The target was an AB hydrolase-1 domain-containing protein from an unclassified Nostoc; the sequence used may represent a single domain.

Target sequence: MQRKTFKTSDGAQLSYISAGRGKPIVLLHGWSQSAEQFKYQIPVFAEHYHAIAIDLRGHGESEKVSFGYRISRLSKDIQELIGALQLEKPHLLGHSMGCAIIWSYLDLFGLDEIDRLVLVDHPSGQPENGMQIALIH

The site combined a helical stretch of the target, including Ala100, Trp103, Leu106 and Asp107, with the strand residue Leu119 and neighbouring loops. The binder was a nanobody (VHH) of 116 residues.

Starting binder sequence: EVQLVESGGGLVQAGGSLRLFCAASGFTVSDYVFAWLRQAPGKRREWVALILMSGRTFYADSVKDRFTISRDNAKNTVSLQMNSLKPEDTAIYFCARLGSEGKPLWGQGTQVTVSS

Co-folded model of the target and the binder:
């Protein structure tokens, strides 16, 4: 499990946790949370996936910039993360505001570069215990 | 009270058409993302179609160009037009409200049976 950073096209330095290998899954936390919201899920996902839990801009270890807090920019940050890490058809998992970011992502960029969507309603549960809708597959 | 009720299912011959309806009460359909999913006997529930609040739509490859999801804000319904039906489309079809911050809301489902 490693903490890493990347820089967005509008100049924000964003932090993420990376663990495991294989099919990538990107974890999107809710409002006023951080990648730590998924602390129990990351080790479980890392057994079979390349788990990536981002700290959204202004949250966790990511830079607390004064700009870019629109949902559309947050969705663009996810697209830029996928590009920076060269992730191939990742799954996206979202909780609360993380779901809103996913919907905005689809509206802006479509579904072609994404495999499955997993929507969860309680961030502290085990991944197998979360409520989810798997779109595609 | 907040609920979804599916209707429009039934028995149809292969090549035929059906239109499913999802009637919403207690909230406005245009404020949410909606999906149709289906579950055939012995199979996992699978995604069929998605409509975003913007009106942008997405479809599973197995139904693309045959099914159309749409929204009628005046009637507060979401619908699924199913054309060129095949026996493999036989399933219980569920409507789901997907919020930006809330739990999914499910209907009870409507049976579609396509005979050869």
């Amino acid at each position: 499990m490693q903490r890493k950073t990347f820089k967005t096209s509008d100049g924000a330095q964003l932090s993420y946790i990376s663990a495991g290998r294989g099919k990538p899954i990107v974890l999107l936390h809710g409002w006023s949370q951080s990648a730590e919201q998924f602390k129990y899920q990351i080790p479980v996902f890392a057994e079979h996936y390349h788990a990536i839990a981002i700290d959204l801009r202004g949250h966790g270890e990511s830079e607390k910039v004064s700009f870019g807090y629109r949902i559309s920019r947050l969705s663009k940050d996810i697209q830029e993360l996928i590009g920076a890490l060269q992730l191939e058809k990742p799954h996206l998992l979202g909780h609360s505001m993380g779901c809103a970011i996913i919907w905005s992502y689809l509206d802006l960029f479509g579904l072609d570069e994404i495999d499955r969507l997993v929507l969860v309603d309680h961030p502290s549960g085990q991944p197998e215990n979360g409520m989810q809708i798997a779109l595609i597959h | 009270e907040v609920q979804l009720v599916e209707s429009g299912g039934g028995l149809v011959q292969a090549g035929g058409s059906l239109r499913l309806f999802c009637a919403a009460s207690g909230f406005t359909v245009s404020d949410y993302v909606f999906a149709w999913l289906r579950q055939a006997p012995g199979k996992r529930r699978e995604w069929v179609a998605l409509i975003l609040m913007s009106g942008r739509t997405f479809y599973a490859d197995s139904v693309k160009d045959r099914f159309t999801i749409s929204r009628d804000n005046a009637k507060n319904t979401v619908s699924l037009q199913m054309n060129s039906l095949k026996p493999e489309d036989t399933a219980i079809y569920f409507c789901a409200r997907l919020g930006s911050e809330g739990k999914p809301l499910w209907g009870q489902g409507t049976q579609v049976t396509v005979s050869s």

Residues were numbered sequentially along each chain, not by an antibody scheme. All structures and binding effects described here were computed, not measured.

## Candidate 1: E101F

Relative to the starting design, E101F was predicted to favor complex formation with the target. In the binder's CDR3, Glu101 had only grazed target Ser96, whereas Phe101 packed against Ser96 and Met97. An aromatic ring probably suited the methionine side chain better than a carboxylate, which is costly to take out of water. This variant became the working design.

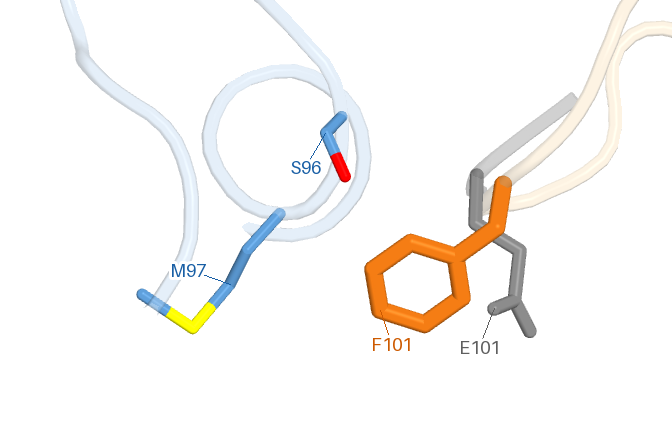
E101F beside target Ser96 and Met97, with the old side chain in gray, the new one in orange and target residues in blue. Each close-up shows one of several predicted models, with close polar atoms joined by dashes; the discussion ignores those that don't recur across predictions.

## Candidate 2: L98Y

Introduced into the working design, L98Y gave a predicted affinity that was severely compromised. Binder Leu98, in CDR3, had rested against target Trp103. Tyrosine still reached that ring, but the binder's pose shifted, suggesting that the larger, more rigid side chain did not fit the space leucine had occupied. Leu98 was retained.

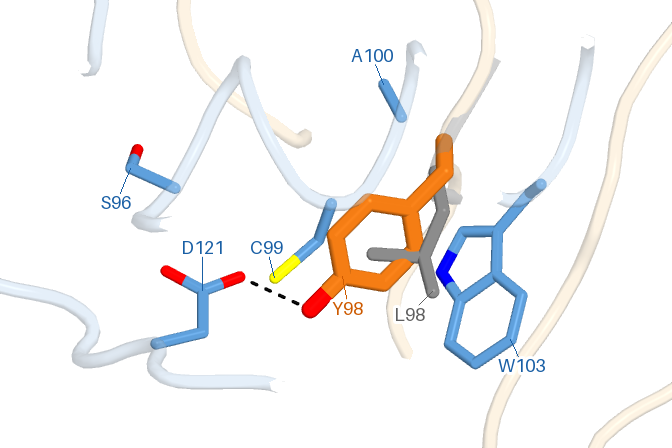
L98Y with target Ser96, Cys99, Ala100, Trp103 and Asp121, the old binder superimposed on the new pose.

## Candidate 3: K103E

The computed annotation for K103E was roughly affinity-neutral against the working design. Binder Lys103, in CDR3, had lain against target Asp121, and glutamate placed a like charge near that aspartate. Repulsion might have been expected, so the contacts did not explain the tolerance. The mutation was not carried forward.

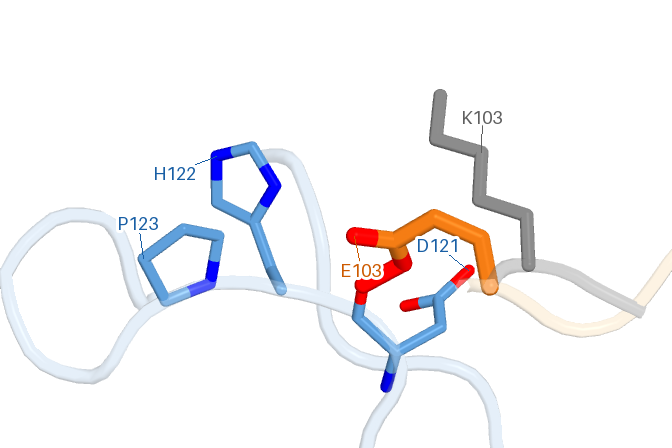
K103E near target Asp121, His122 and Pro123.

## Candidate 4: L52R

For L52R, the modelled binding verdict was much worse than for the working design. Binder Leu52, in CDR2, had packed against Leu106 and Asp107 on the target helix. With arginine, the binder could no longer be placed reliably. Although the nearby aspartate offered an opposite charge, this position seemed to need compact, nonpolar packing. Leu52 stayed.

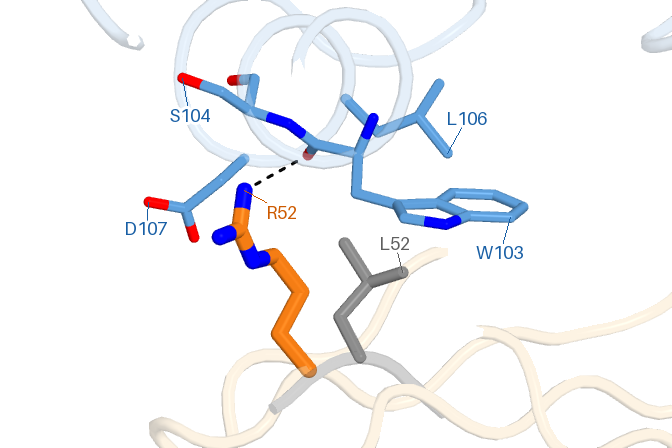
L52R with target Trp103, Ser104, Leu106 and Asp107.

## Candidate 5: F101I

Predicted binding by the F101I variant trailed that of the working design. Binder Phe101 had covered target Ser96 and Met97, but isoleucine made no consistent contact with the target. Hydrophobicity alone was apparently insufficient at this CDR3 position, where the shorter, branched side chain probably lacked the ring's reach. Phe101 was kept.

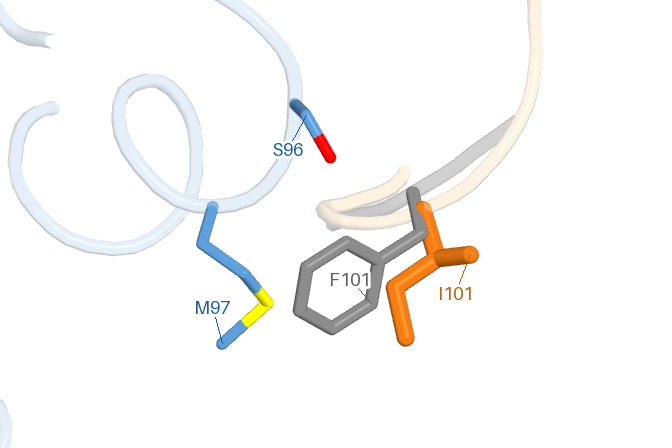
F101I beside target Ser96 and Met97.

## Candidate 6: F58V

Relative to the working design, F58V was predicted to strongly disfavor complex formation. Binder Phe58, in CDR2, had spanned target Leu106, Gly110 and Leu111, where the helix runs into a loop. The valine variant yielded no dependable pose, so its contacts could not be read. Valine was plausibly too small to cover this nonpolar patch, and the mutation was dropped.

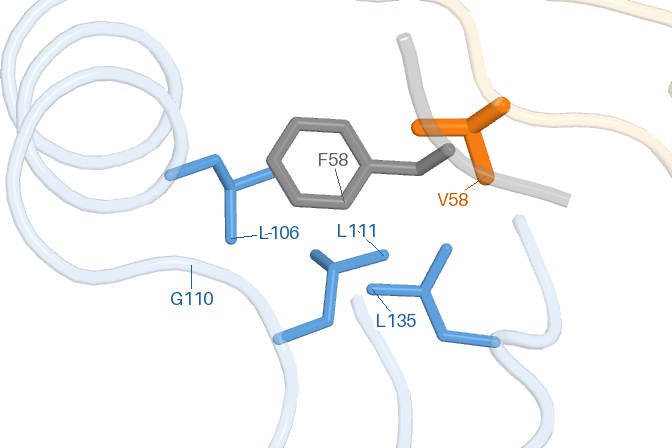
F58V with target Leu106, Gly110, Leu111 and Leu135.

## Candidate 7: P104M

Introduced into the working design, P104M gave an improved predicted affinity. Binder Pro104, in CDR3, had touched target Met131 and Ile133 in the starting complex but had no persistent contact in the working design. Methionine reached Leu119 on the target strand. Its flexible, nonpolar side chain may have supplied useful packing, though freeing the backbone from proline could also have helped. The working design became E101F+P104M.

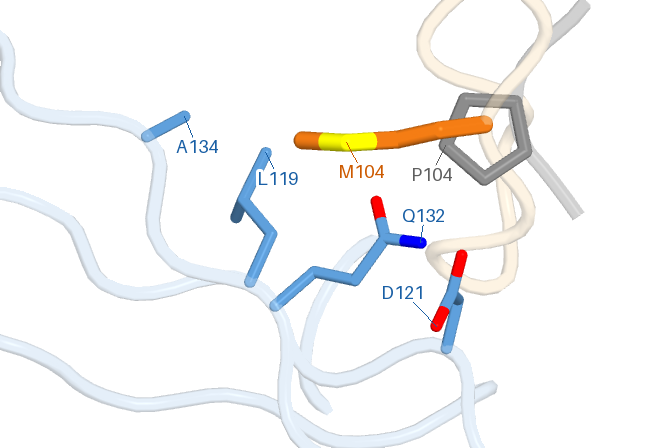
P104M with target Leu119, Asp121, Gln132 and Ala134.

## Candidate 8: S100E

Against the working design, the prediction marked S100E as affinity-reducing. Binder Ser100, in CDR3, had formed a backbone-to-backbone hydrogen bond with target Ala100. Glutamate kept that bond and also packed against the alanine, while binder Met104 lost its contact with target Leu119. The cost may have come from holding a charge against a nonpolar surface, from the change at Met104, or from both. Ser100 remained.

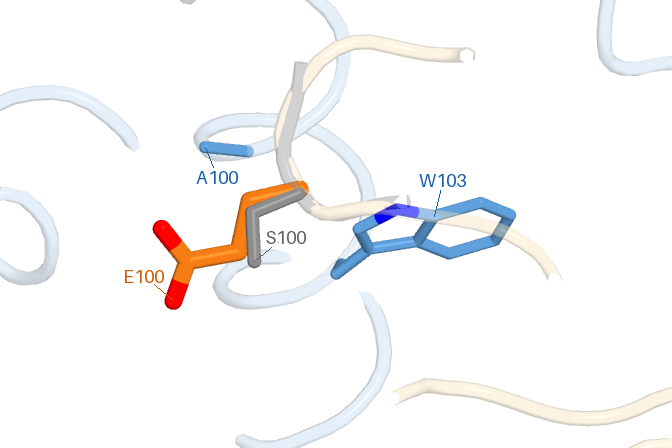
S100E next to target Ala100 and Trp103.

## Candidate 9: V33S

The verdict on V33S was that computed binding worsened sharply from the working design. Binder Val33, in CDR1, had sat against target Trp103, and with serine no trustworthy arrangement of the complex emerged. A small hydroxyl-bearing side chain was presumably a poor substitute for valine's methyl groups beside the indole ring. The mutation was set aside.

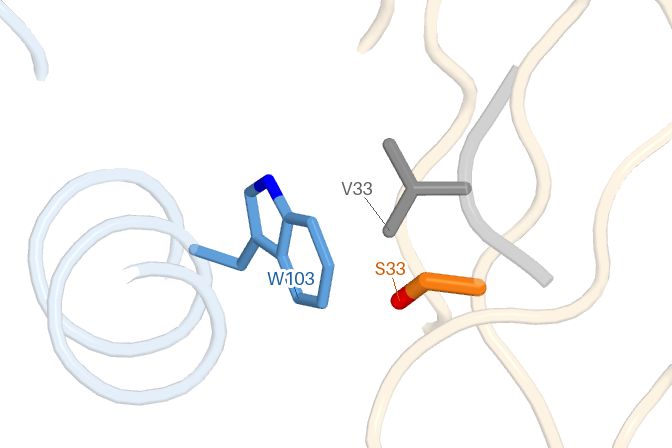
V33S beside target Trp103.

## Candidate 10: F58S

Modelled binding by the F58S variant fell far behind that of the working design. Serine at this CDR2 position still touched target Leu111 but gave up the ring's contacts with Leu106 and Gly110. New packing elsewhere, of binder Leu52 against target Trp103 and binder Arg56 against target Leu111, did not compensate. With both valine and serine faring badly, the likely requirement was the broad surface of Phe58, which was retained.

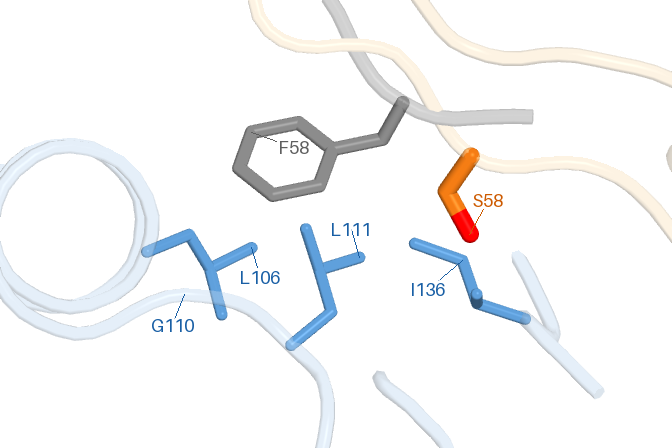
F58S with target Leu106, Gly110, Leu111 and Ile136.

## Candidate 11: L98D

Compared with the working design, L98D was computed to disfavor complex formation heavily. Binder Leu98 had bridged target Trp103 and Leu119, and aspartate left the binder's placement uncertain. Burying a carboxylate between those nonpolar side chains would probably be costly. Together with the tyrosine result, this suggested that the CDR3 position needed both leucine's shape and its hydrocarbon character. The working design was unchanged.

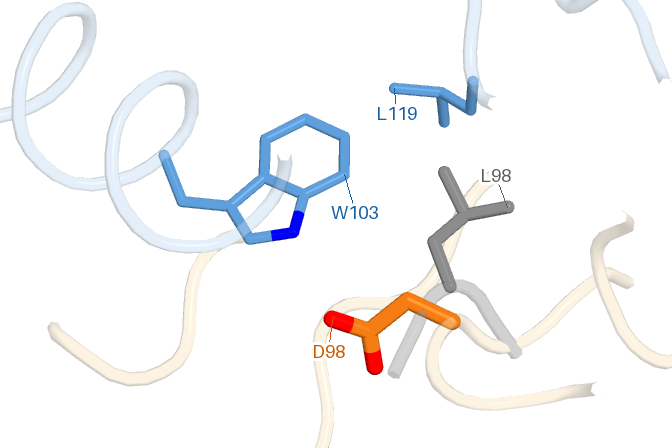
L98D with target Trp103 and Leu119, the variant superimposed on the earlier design's pose.

## Candidate 12: G102T

Placed in the working design, G102T gave a predicted affinity that was essentially conserved. Binder Gly102, in CDR3, had only brushed target Ser96, Cys99, Val120 and Asp121. Threonine held no lasting contact, while neighbouring binder Phe101 gained packing against target Ala100. These small changes may have offset each other, or mattered little. The mutation was not adopted.

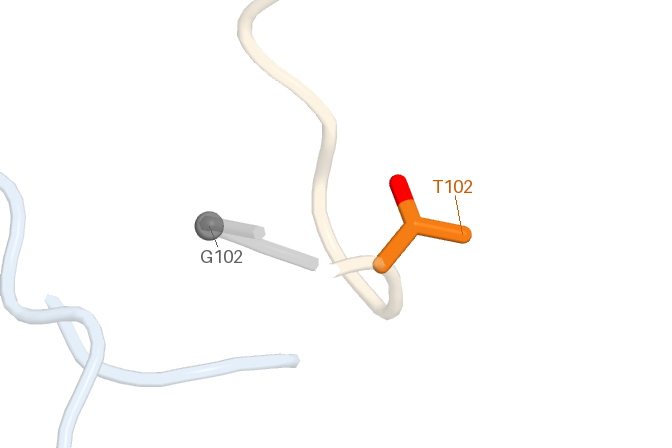
G102T, with the old binder superimposed on the new pose and no target residue near enough to draw.

## Candidate 13: L50V

The computed annotation for L50V was strongly affinity-reducing relative to the working design. Binder Leu50, in CDR2, had pressed against target Trp103, and the valine variant could not be positioned with confidence. Valine is also nonpolar, but it is shorter and branches nearer the backbone, so it may have failed to reach the ring. Leu50 was kept.

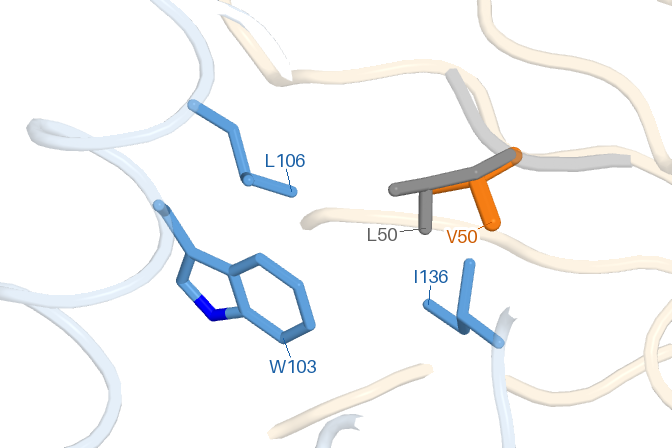
L50V with target Trp103, Leu106 and Ile136, the variant overlaid on the earlier design's pose.

## Candidate 14: G99P

For G99P, the verdict was improved predicted binding over the working design. Binder Gly99, in CDR3, had hydrogen-bonded through its backbone to target Trp103. Proline preserved that bond and added packing against target Cys99, Leu119 and Asp121. Elsewhere, binder Phe101 gained contact with target Ala100, while binder Met104 lost contact with target Leu119. The proline ring probably filled space that glycine had left empty, and may also have stiffened the loop in a suitable shape. G99P joined the working design.

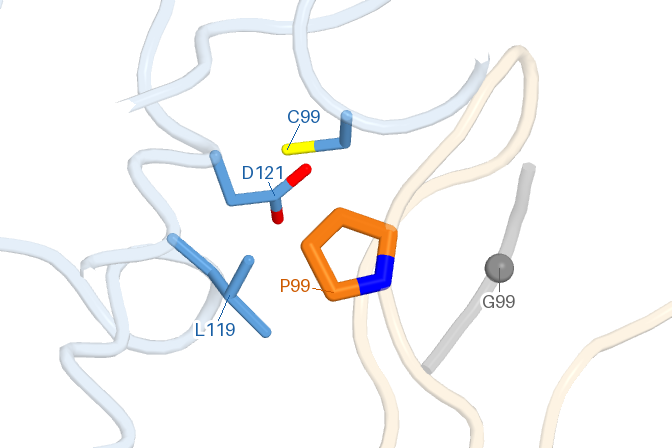
G99P with target Cys99, Leu119 and Asp121.

## Candidate 15: K103R

Predicted binding by the K103R variant resembled that of the working design. Binder Lys103 was by then only in marginal contact with target Asp121. Arginine packed against that aspartate, formed a salt bridge with it and hydrogen-bonded to its backbone, while binder framework residue Trp106 gained contact with target Ile133. These additions brought no clear benefit. As glutamate had also been tolerated, charge at this CDR3 position seemed to matter little, perhaps because water screened it. Lys103 stayed.

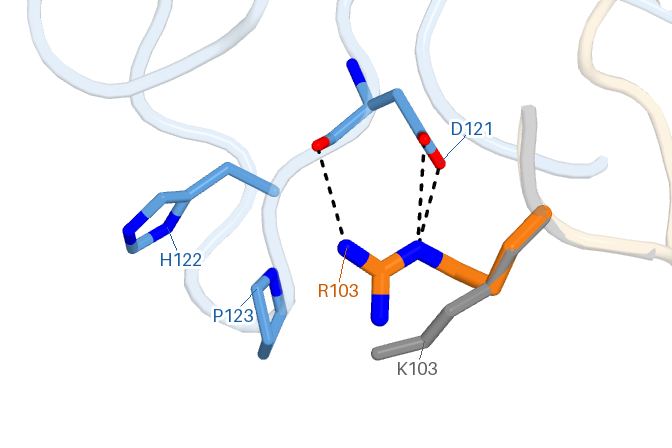
K103R near target Asp121, His122 and Pro123.

## The resulting design

The best design overall was E101F+P104M+G99P, with all its mutations in CDR3. It was predicted to bind far better than the starting nanobody, and its interface was modelled with confidence.

Final binder sequence: EVQLVESGGGLVQAGGSLRLFCAASGFTVSDYVFAWLRQAPGKRREWVALILMSGRTFYADSVKDRFTISRDNAKNTVSLQMNSLKPEDTAIYFCARLPSFGKMLWGQGTQVTVSS

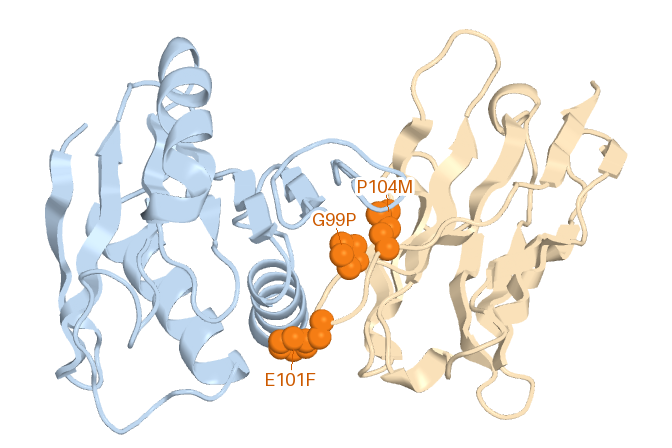
The whole final complex, with the target in pale blue, the binder in pale orange and the side chains of E101F+P104M+G99P as orange spheres.

## What this target wanted from a binder

The predictions favored closely fitted, nonpolar side chains around target Trp103 and Leu106. Binder Val33, Leu50, Leu52 and Leu98 surrounded the tryptophan, while the broad ring of Phe58 covered target Leu106, Gly110 and Leu111. Every replacement tried at these binder positions carried a large predicted cost. Binder Ser54 and Arg56 supplied hydrogen bonds around target Asp107, and framework Trp47 met target Ile136, but their importance went untested.

In the binder's CDR3, the predictions favored proline at 99, an aromatic ring at 101 reaching target Met97 and Ala100, and methionine over proline at 104. Met104 ended up packing against target Asp121 and hydrogen-bonding to it through the binder backbone, so its value could not be tied to target Leu119 alone. Serine was preferred to glutamate at binder position 100, while 102 and 103 tolerated the changes tried without gaining from them.

The binder changes to avoid, by these predictions, were smaller side chains at 33, 50, 58 or 101, a bulky ring at 98, and the charged residues tried at 52, 98 and 100. Close nonpolar fit appeared to count for more than charge pairing with target Asp121.